The target is a cupin domain-containing protein from Gimesia, possibly a single domain of it: MAIPHAESGTIIKIDPLKQKLSETKTHTLAKTDKLEIIRLVMKKGKEISPHSSPGPITVQCLEGRVQFSTQGKDLDMVPGNLTFLNGGETHSVKAIEDSSLLLTLQIMKH

The starting binder is a nanobody, numbered sequentially along its chain: QVQLVESGGGLVQAGGSLRLSCAASGSISFVFSTGWYRQAPGKQRELVAAIDLFGDIEYADSVKGRFTLSRDNAKNTVYLQMNSLKPEDTAVYYCNVKSSYNYWGQGTQVTVSS

In silico complex, binder last:
Amino acid sequence: MAIPHAESGTIIKIDPLKQKLSETKTHTLAKTDKLEIIRLVMKKGKEISPHSSPGPITVQCLEGRVQFSTQGKDLDMVPGNLTFLNGGETHSVKAIEDSSLLLTLQIMKH
Amino acid sequence: QVQLVESGGGLVQAGGSLRLSCAASGSISFVFSTGWYRQAPGKQRELVAAIDLFGDIEYADSVKGRFTLSRDNAKNTVYLQMNSLKPEDTAVYYCNVKSSYNYWGQGTQVTVSS
Repeated sequence: MAIPHAESGTIIKIDPLKQKLSETKTHTLAKTDKLEIIRLVMKKGKEISPHSSPGPITVQCLEGRVQFSTQGKDLDMVPGNLTFLNGGETHSVKAIEDSSLLLTLQIMKH
Repeated sequence: QVQLVESGGGLVQAGGSLRLSCAASGSISFVFSTGWYRQAPGKQRELVAAIDLFGDIEYADSVKGRFTLSRDNAKNTVYLQMNSLKPEDTAVYYCNVKSSYNYWGQGTQVTVSS
């Protein structure tokens, strides 16, 4: 099942999924050749191991609670919190609660 | 432009082994899942094995214990080790990458003879 990507200039709804969180998988909300917007869905206890993106990213907690680790620091992110990283900066994520995050990625050409 | 190139298919006797590989070329910004599906004549395409962004691997019940999925991120390559092959494993095997778009390879034929 494919979730349609948003068109330019339209509203993307990023409200908490709440009850639907348990049945929703990580998916792309919008993508161009330079930008991708993703709702990242993480069940409690899931982790994304240390990694980096080629370009800058933003990470916003939409619901739940995550530990976002980067630069030797652990950030406790709750709804309304946002952080960003430059390209190449290593980070990892652990879901403390069932969570969804809004990711925005700058797409870098090879 | 993303291309998935499968290799490793062929004809093998029951009880034998094959190793499939799938190399991705081109740029994929964020990968949600990578794996293998198969389709036998007259049947629907079905999941064989997939690994998600958390590293969790899902196998079809029919292949558990016989097939092993692995991934080499440095090479953008995923492998399917198929052991103890049975005639019912005969199918076209498709590499699949789930991302903003759902990418498929052209498929590689696996035929298991009695």

All structures here are computed, and every change in binding is a model's prediction for that variant's interface, with nothing measured.

Problem: Would you expect S29P, in CDR1, to loosen this binder's hold on the target?

Solution: No, the predicted hold is about the same. Serine's hydroxyl hydrogen-bonds to the target's E36. Proline cannot, and rests against the target's I107 instead, a nonpolar contact that may offset the loss. The starting design remains the running best.

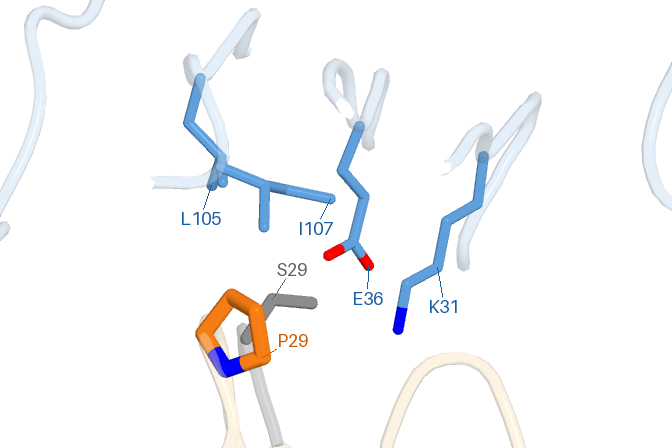
S29P near the target's K31, E36, L105 and I107, with the old side chain gray, the new one orange and target residues blue. Only one of the repeated predictions is pictured each time, with dashes for its possible hydrogen bonds; the discussion ignores those that don't recur across predictions.

Problem: Is the Y101W mutant, altered in CDR3, worth pursuing for binding?

Solution: Not for binding, which is predicted to change little. Tyrosine lies against the target's H5 and K31, whereas the larger tryptophan only grazes K31. That suggests the tyrosine's contacts contribute modestly here. Y101 stays.

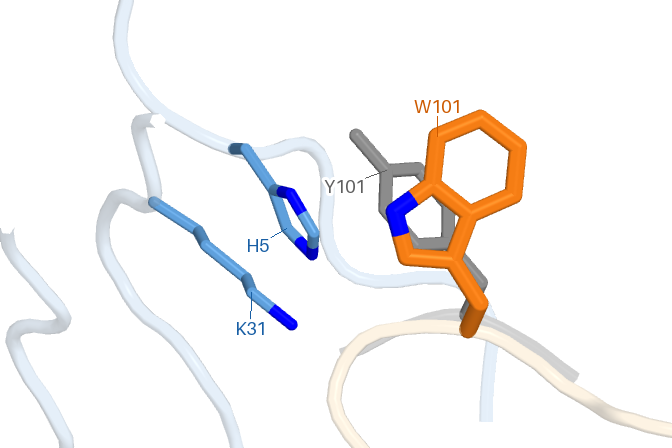
Y101W with the target's H5 and K31.

Problem: Hypothetically, would F30I and F32Q, both in CDR1, make this binder worse at binding the target or better?

Solution: Worse, the model predicts. F30 sits on a hydrophobic patch formed by the target's I38, L103 and L105, and the shorter isoleucine loses L103. F32 covers the target's T26, H27 and I38, while polar glutamine keeps only T26. Either loss could be responsible, and neither substitution is kept.

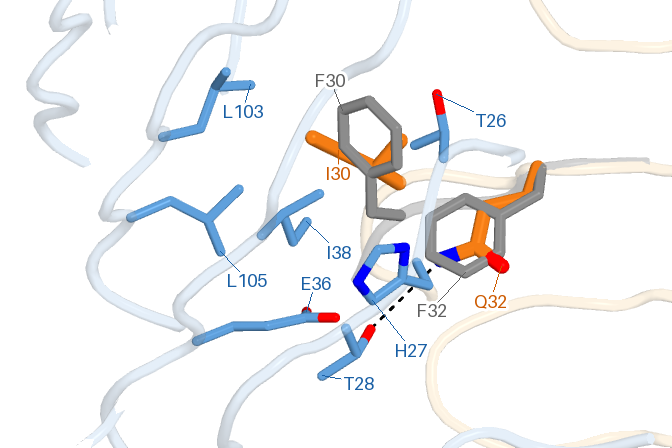
F30I and F32Q among the target's T26, H27, I38, L103 and L105.

Problem: Does pairing F32H with Y101W do anything to binding at all?

Solution: Yes, it weakens predicted binding. Histidine, a smaller and more polar ring, holds the target's I38 but loses T26 and H27, and W101 now meets the target's I107. Elsewhere, the binder's S29 loses its bond to E36, and its S100 trades side-chain contacts with K31 for a backbone hydrogen bond. The binder's Q1 and F54 also pick up the target's H110 and L40, respectively. Since Y101W alone is neutral, F32H is the likelier cause. The pair is dropped.

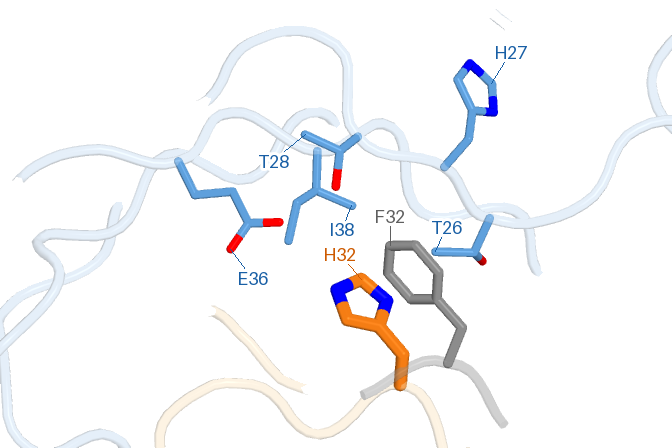
F32H beside the target's T26, H27 and I38.

Problem: Would you expect F54L, in CDR2, to loosen the binder's hold?

Solution: Yes, it loosens in the prediction. Leucine touches the target's M42, K46 and I48 just as phenylalanine does, but perhaps covers them less fully than a flat ring. Other contacts shift too: the binder's F30 gains T26, its S29 loses E36, and its S100 bonds to E36 while holding K31 only through a backbone hydrogen bond. F54 stays.

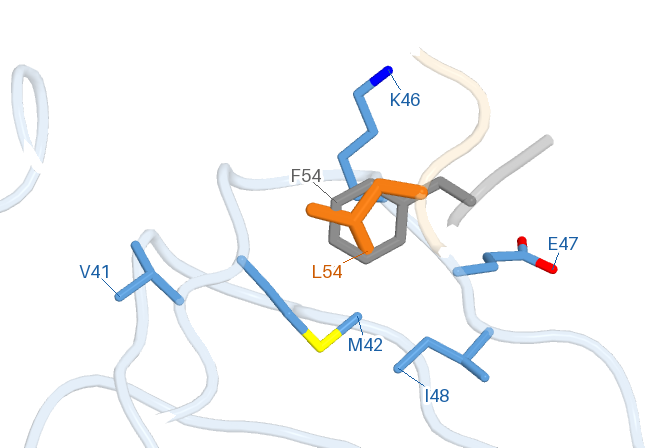
F54L against the target's M42, K46 and I48.

Problem: Is the mutant with F32V and F54Y worth pursuing for binding?

Solution: No, it is predicted to bind far worse. The model cannot place it reliably, so there are no new contacts to read. Valine removes the ring that covers the target's T26, H27 and I38, and tyrosine adds a hydroxyl to the ring by M42 and I48. Their effects cannot be separated, and both are discarded.

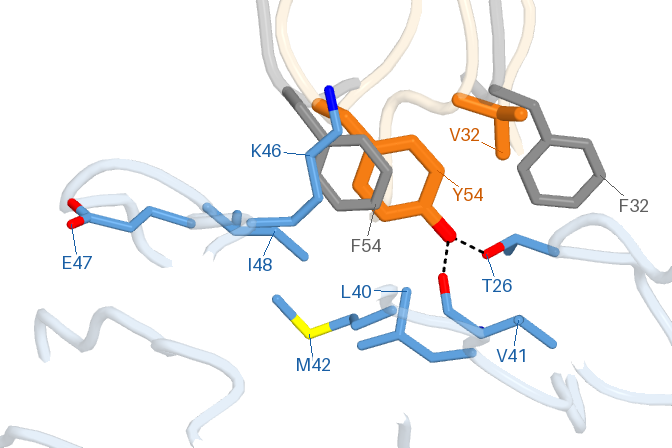
F32V and F54Y with the target's T26, L40, M42, K46 and I48.

Problem: Hypothetically, would K98E, in CDR3, make this binder worse or better?

Solution: Better, according to the prediction. Neither lysine nor glutamate makes lasting contact with the target, so the contacts do not explain the gain. Reversing the charge might alter the loop's shape or its longer-range electrostatics. The K98E mutant becomes the running best.

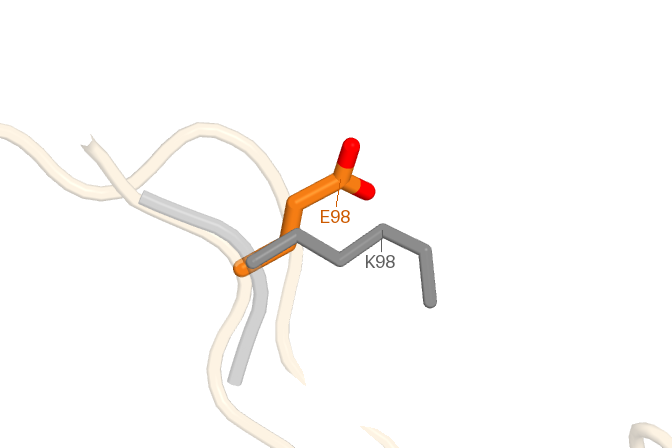
K98E, with no target residue close enough to be drawn.

Problem: Does adding F30M and T34M, both in CDR1, do anything to binding at all?

Solution: Yes, it strengthens predicted binding. In the running best, F30 touches the target's I38 and L103, and methionine keeps both. Its flexible, nonpolar chain may settle well between these branched residues. Position 34 stays clear of the target as threonine or methionine, so any effect there is probably indirect. Neither substitution can be credited alone, and both join K98E in the running best.

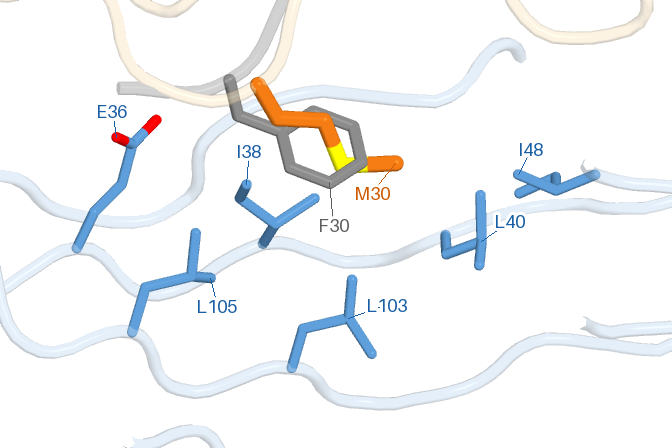
F30M by the target's I38, L103 and L105.

Problem: Would you expect S29P to loosen the hold of this running best?

Solution: Yes, the modelled hold loosens. The hydrogen bond to the target's E36 goes again, but now proline merely brushes K31 and E36, with no I107 contact to compensate. The binder's S100 also stops nestling against K31. These differences may explain why a substitution tolerated in the starting design is costly here. S29 stays.

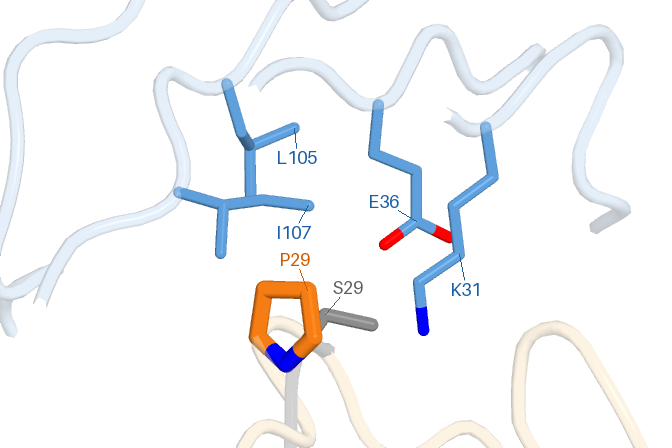
S29P near the target's K31, E36 and I107.

Problem: Is a mutant carrying F32L and F54D worth pursuing for binding?

Solution: No, its computed binding is far worse, and the model finds no dependable placement for it. Both rings are gone: the one over the target's T26, H27 and I38, and the one over M42, K46 and I48. Aspartate could in principle pair with K46, but is a poor match for the nonpolar M42 and I48. The blame cannot be divided from this mutant, which is set aside.

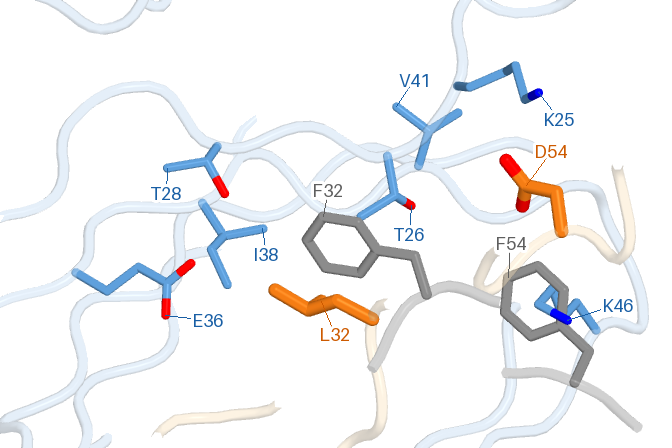
F32L and F54D with the target's T26, I38 and K46.

Problem: Hypothetically, would S100F and Y101D, in CDR3, make the binder worse or better?

Solution: Far worse, by prediction. S100 hydrogen-bonds to the target's K31 and, through its backbone, to H5, while fitting against T28 and K31. Phenylalanine touches H5, T28 and K31 but forms neither bond. Aspartate also gives up the contact that Y101 makes with H5. Lost hydrogen bonds, lost ring contact or the new charge could each matter. Neither substitution is kept.

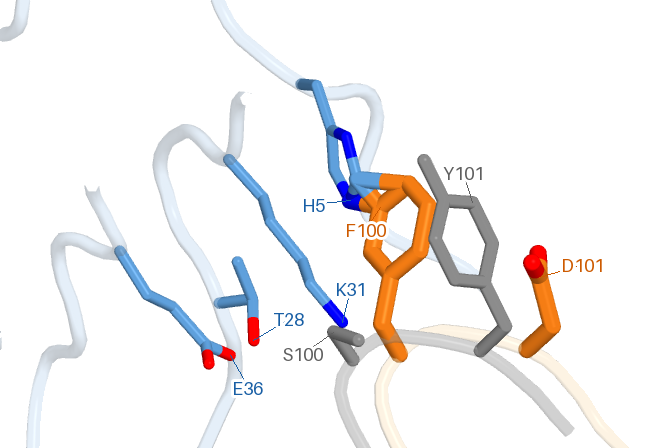
S100F and Y101D beside the target's H5, T28 and K31.

Problem: Does F32L on its own do anything to binding at all?

Solution: Yes, it greatly weakens predicted binding. Leucine retains the target's T26 but loses H27 and I38. Since leucine is also hydrophobic, the inference is that this site needs the breadth and reach of the ring. F32L alone could thus account for much of the earlier drop with F54D. F32 stays.

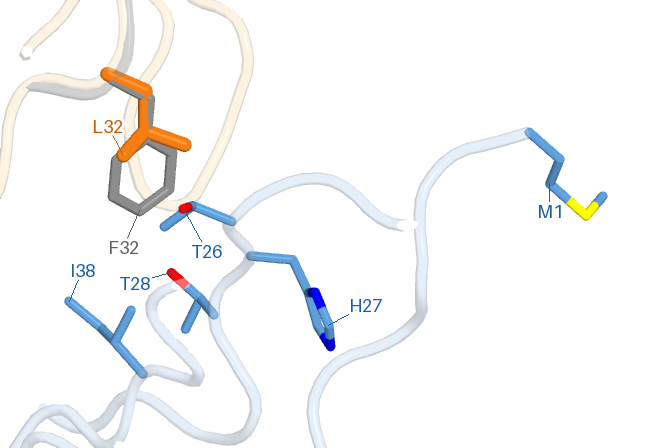
F32L with the target's T26, H27 and I38.

Problem: Would you expect F32L together with the CDR2 substitution D56S to loosen the hold?

Solution: Yes, the predicted hold is far looser. Leucine again reaches only the target's T26. D56 forms a salt bridge with the target's K46, which the short, uncharged serine hardly reaches. Because F32L is so damaging alone, this mutant cannot tell us what the salt bridge is worth. The running best stands.

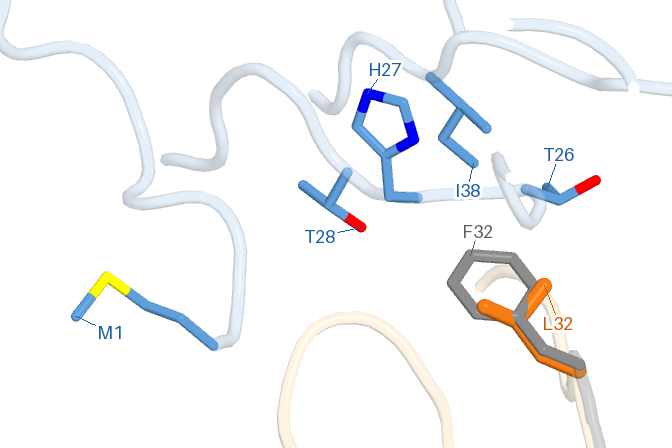
The F32L substitution of this mutant, by the target's T26, H27 and I38.

Problem: Is the mutant combining F32M with M34T, a return to threonine, worth pursuing for binding?

Solution: No, it is expected to bind far worse. Methionine at 32 preserves contact with the target's T26, H27 and I38, and position 34 remains out of contact, so the contacts leave the drop unexplained. A flexible chain may be a poor stand-in for a rigid ring, or M34 may support the loop. Both substitutions are dropped.

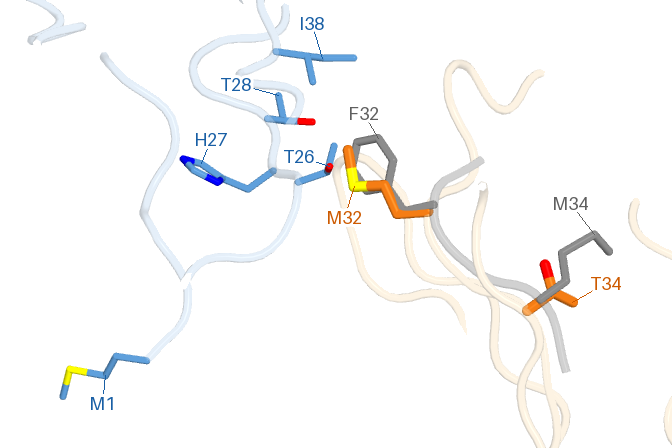
F32M and M34T, with the target's T26, H27 and I38.

Problem: Hypothetically, would V31I, in CDR1, make the binder worse or better?

Solution: Neither, as far as the prediction goes. Although it lies between the binder's M30 and F32, neither valine nor isoleucine here consistently touches the target. The extra carbon appears harmless, and the running best keeps V31.

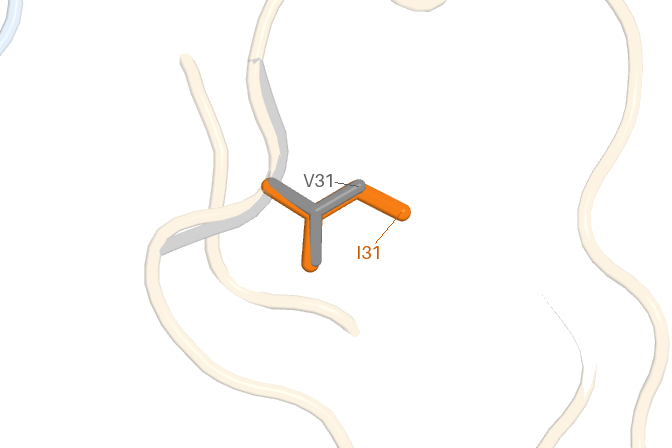
V31I, with no target residue near enough to be shown.

Problem: Does combining M30I with Y101T do anything to binding at all?

Solution: Yes, it weakens computed binding. Isoleucine keeps the target's I38 but misses L103, as it did when replacing phenylalanine, and the small threonine loses tyrosine's contact with the target's H5. Either could contribute, and neither is carried forward.

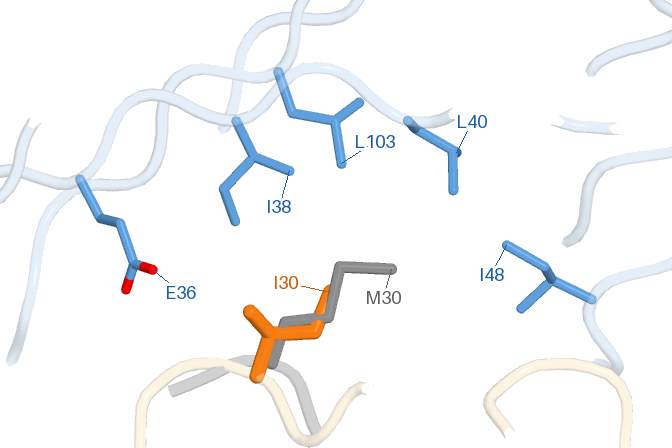
M30I by the target's I38 and L103.

The best design overall carries F30M, T34M and K98E. It is predicted to bind far better than the start, with moderate confidence in its modelled interface: QVQLVESGGGLVQAGGSLRLSCAASGSISMVFSMGWYRQAPGKQRELVAAIDLFGDIEYADSVKGRFTLSRDNAKNTVYLQMNSLKPEDTAVYYCNVESSYNYWGQGTQVTVSS

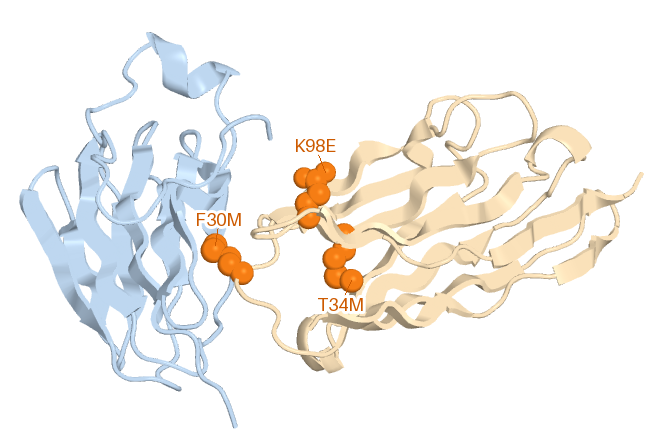
The whole final complex, with the target pale blue, the binder pale orange and the side chains that differ from the start as orange spheres.

What does this target want from a binder? The predictions favor nonpolar coverage of its strands, flanked by polar contacts. The clearest preferences are for phenylalanine at binder position 32, over the target's T26, H27 and I38, and at 54, over M42, K46 and I48. Every mutant replacing either fares worse, and leucine alone falls short at each. Position 30 seems to suit a hydrophobic side chain long enough to reach L103, such as methionine. The binder's L53, lying on T26, L40 and I48, is untested.

Around these, the favored design keeps S29 bonded to the target's E36, S100 bonded to H5 and K31, Y101 against H5, and D56 paired with K46, though the separate value of S100 and D56 is unresolved. Away from direct contact, the predictions favor glutamate at 98, and methionine at 34 in company with M30. They argue against giving up the phenylalanine rings at 32 and 54, against proline at 29 in the improved design, and against bulk at 100 combined with an acid at 101.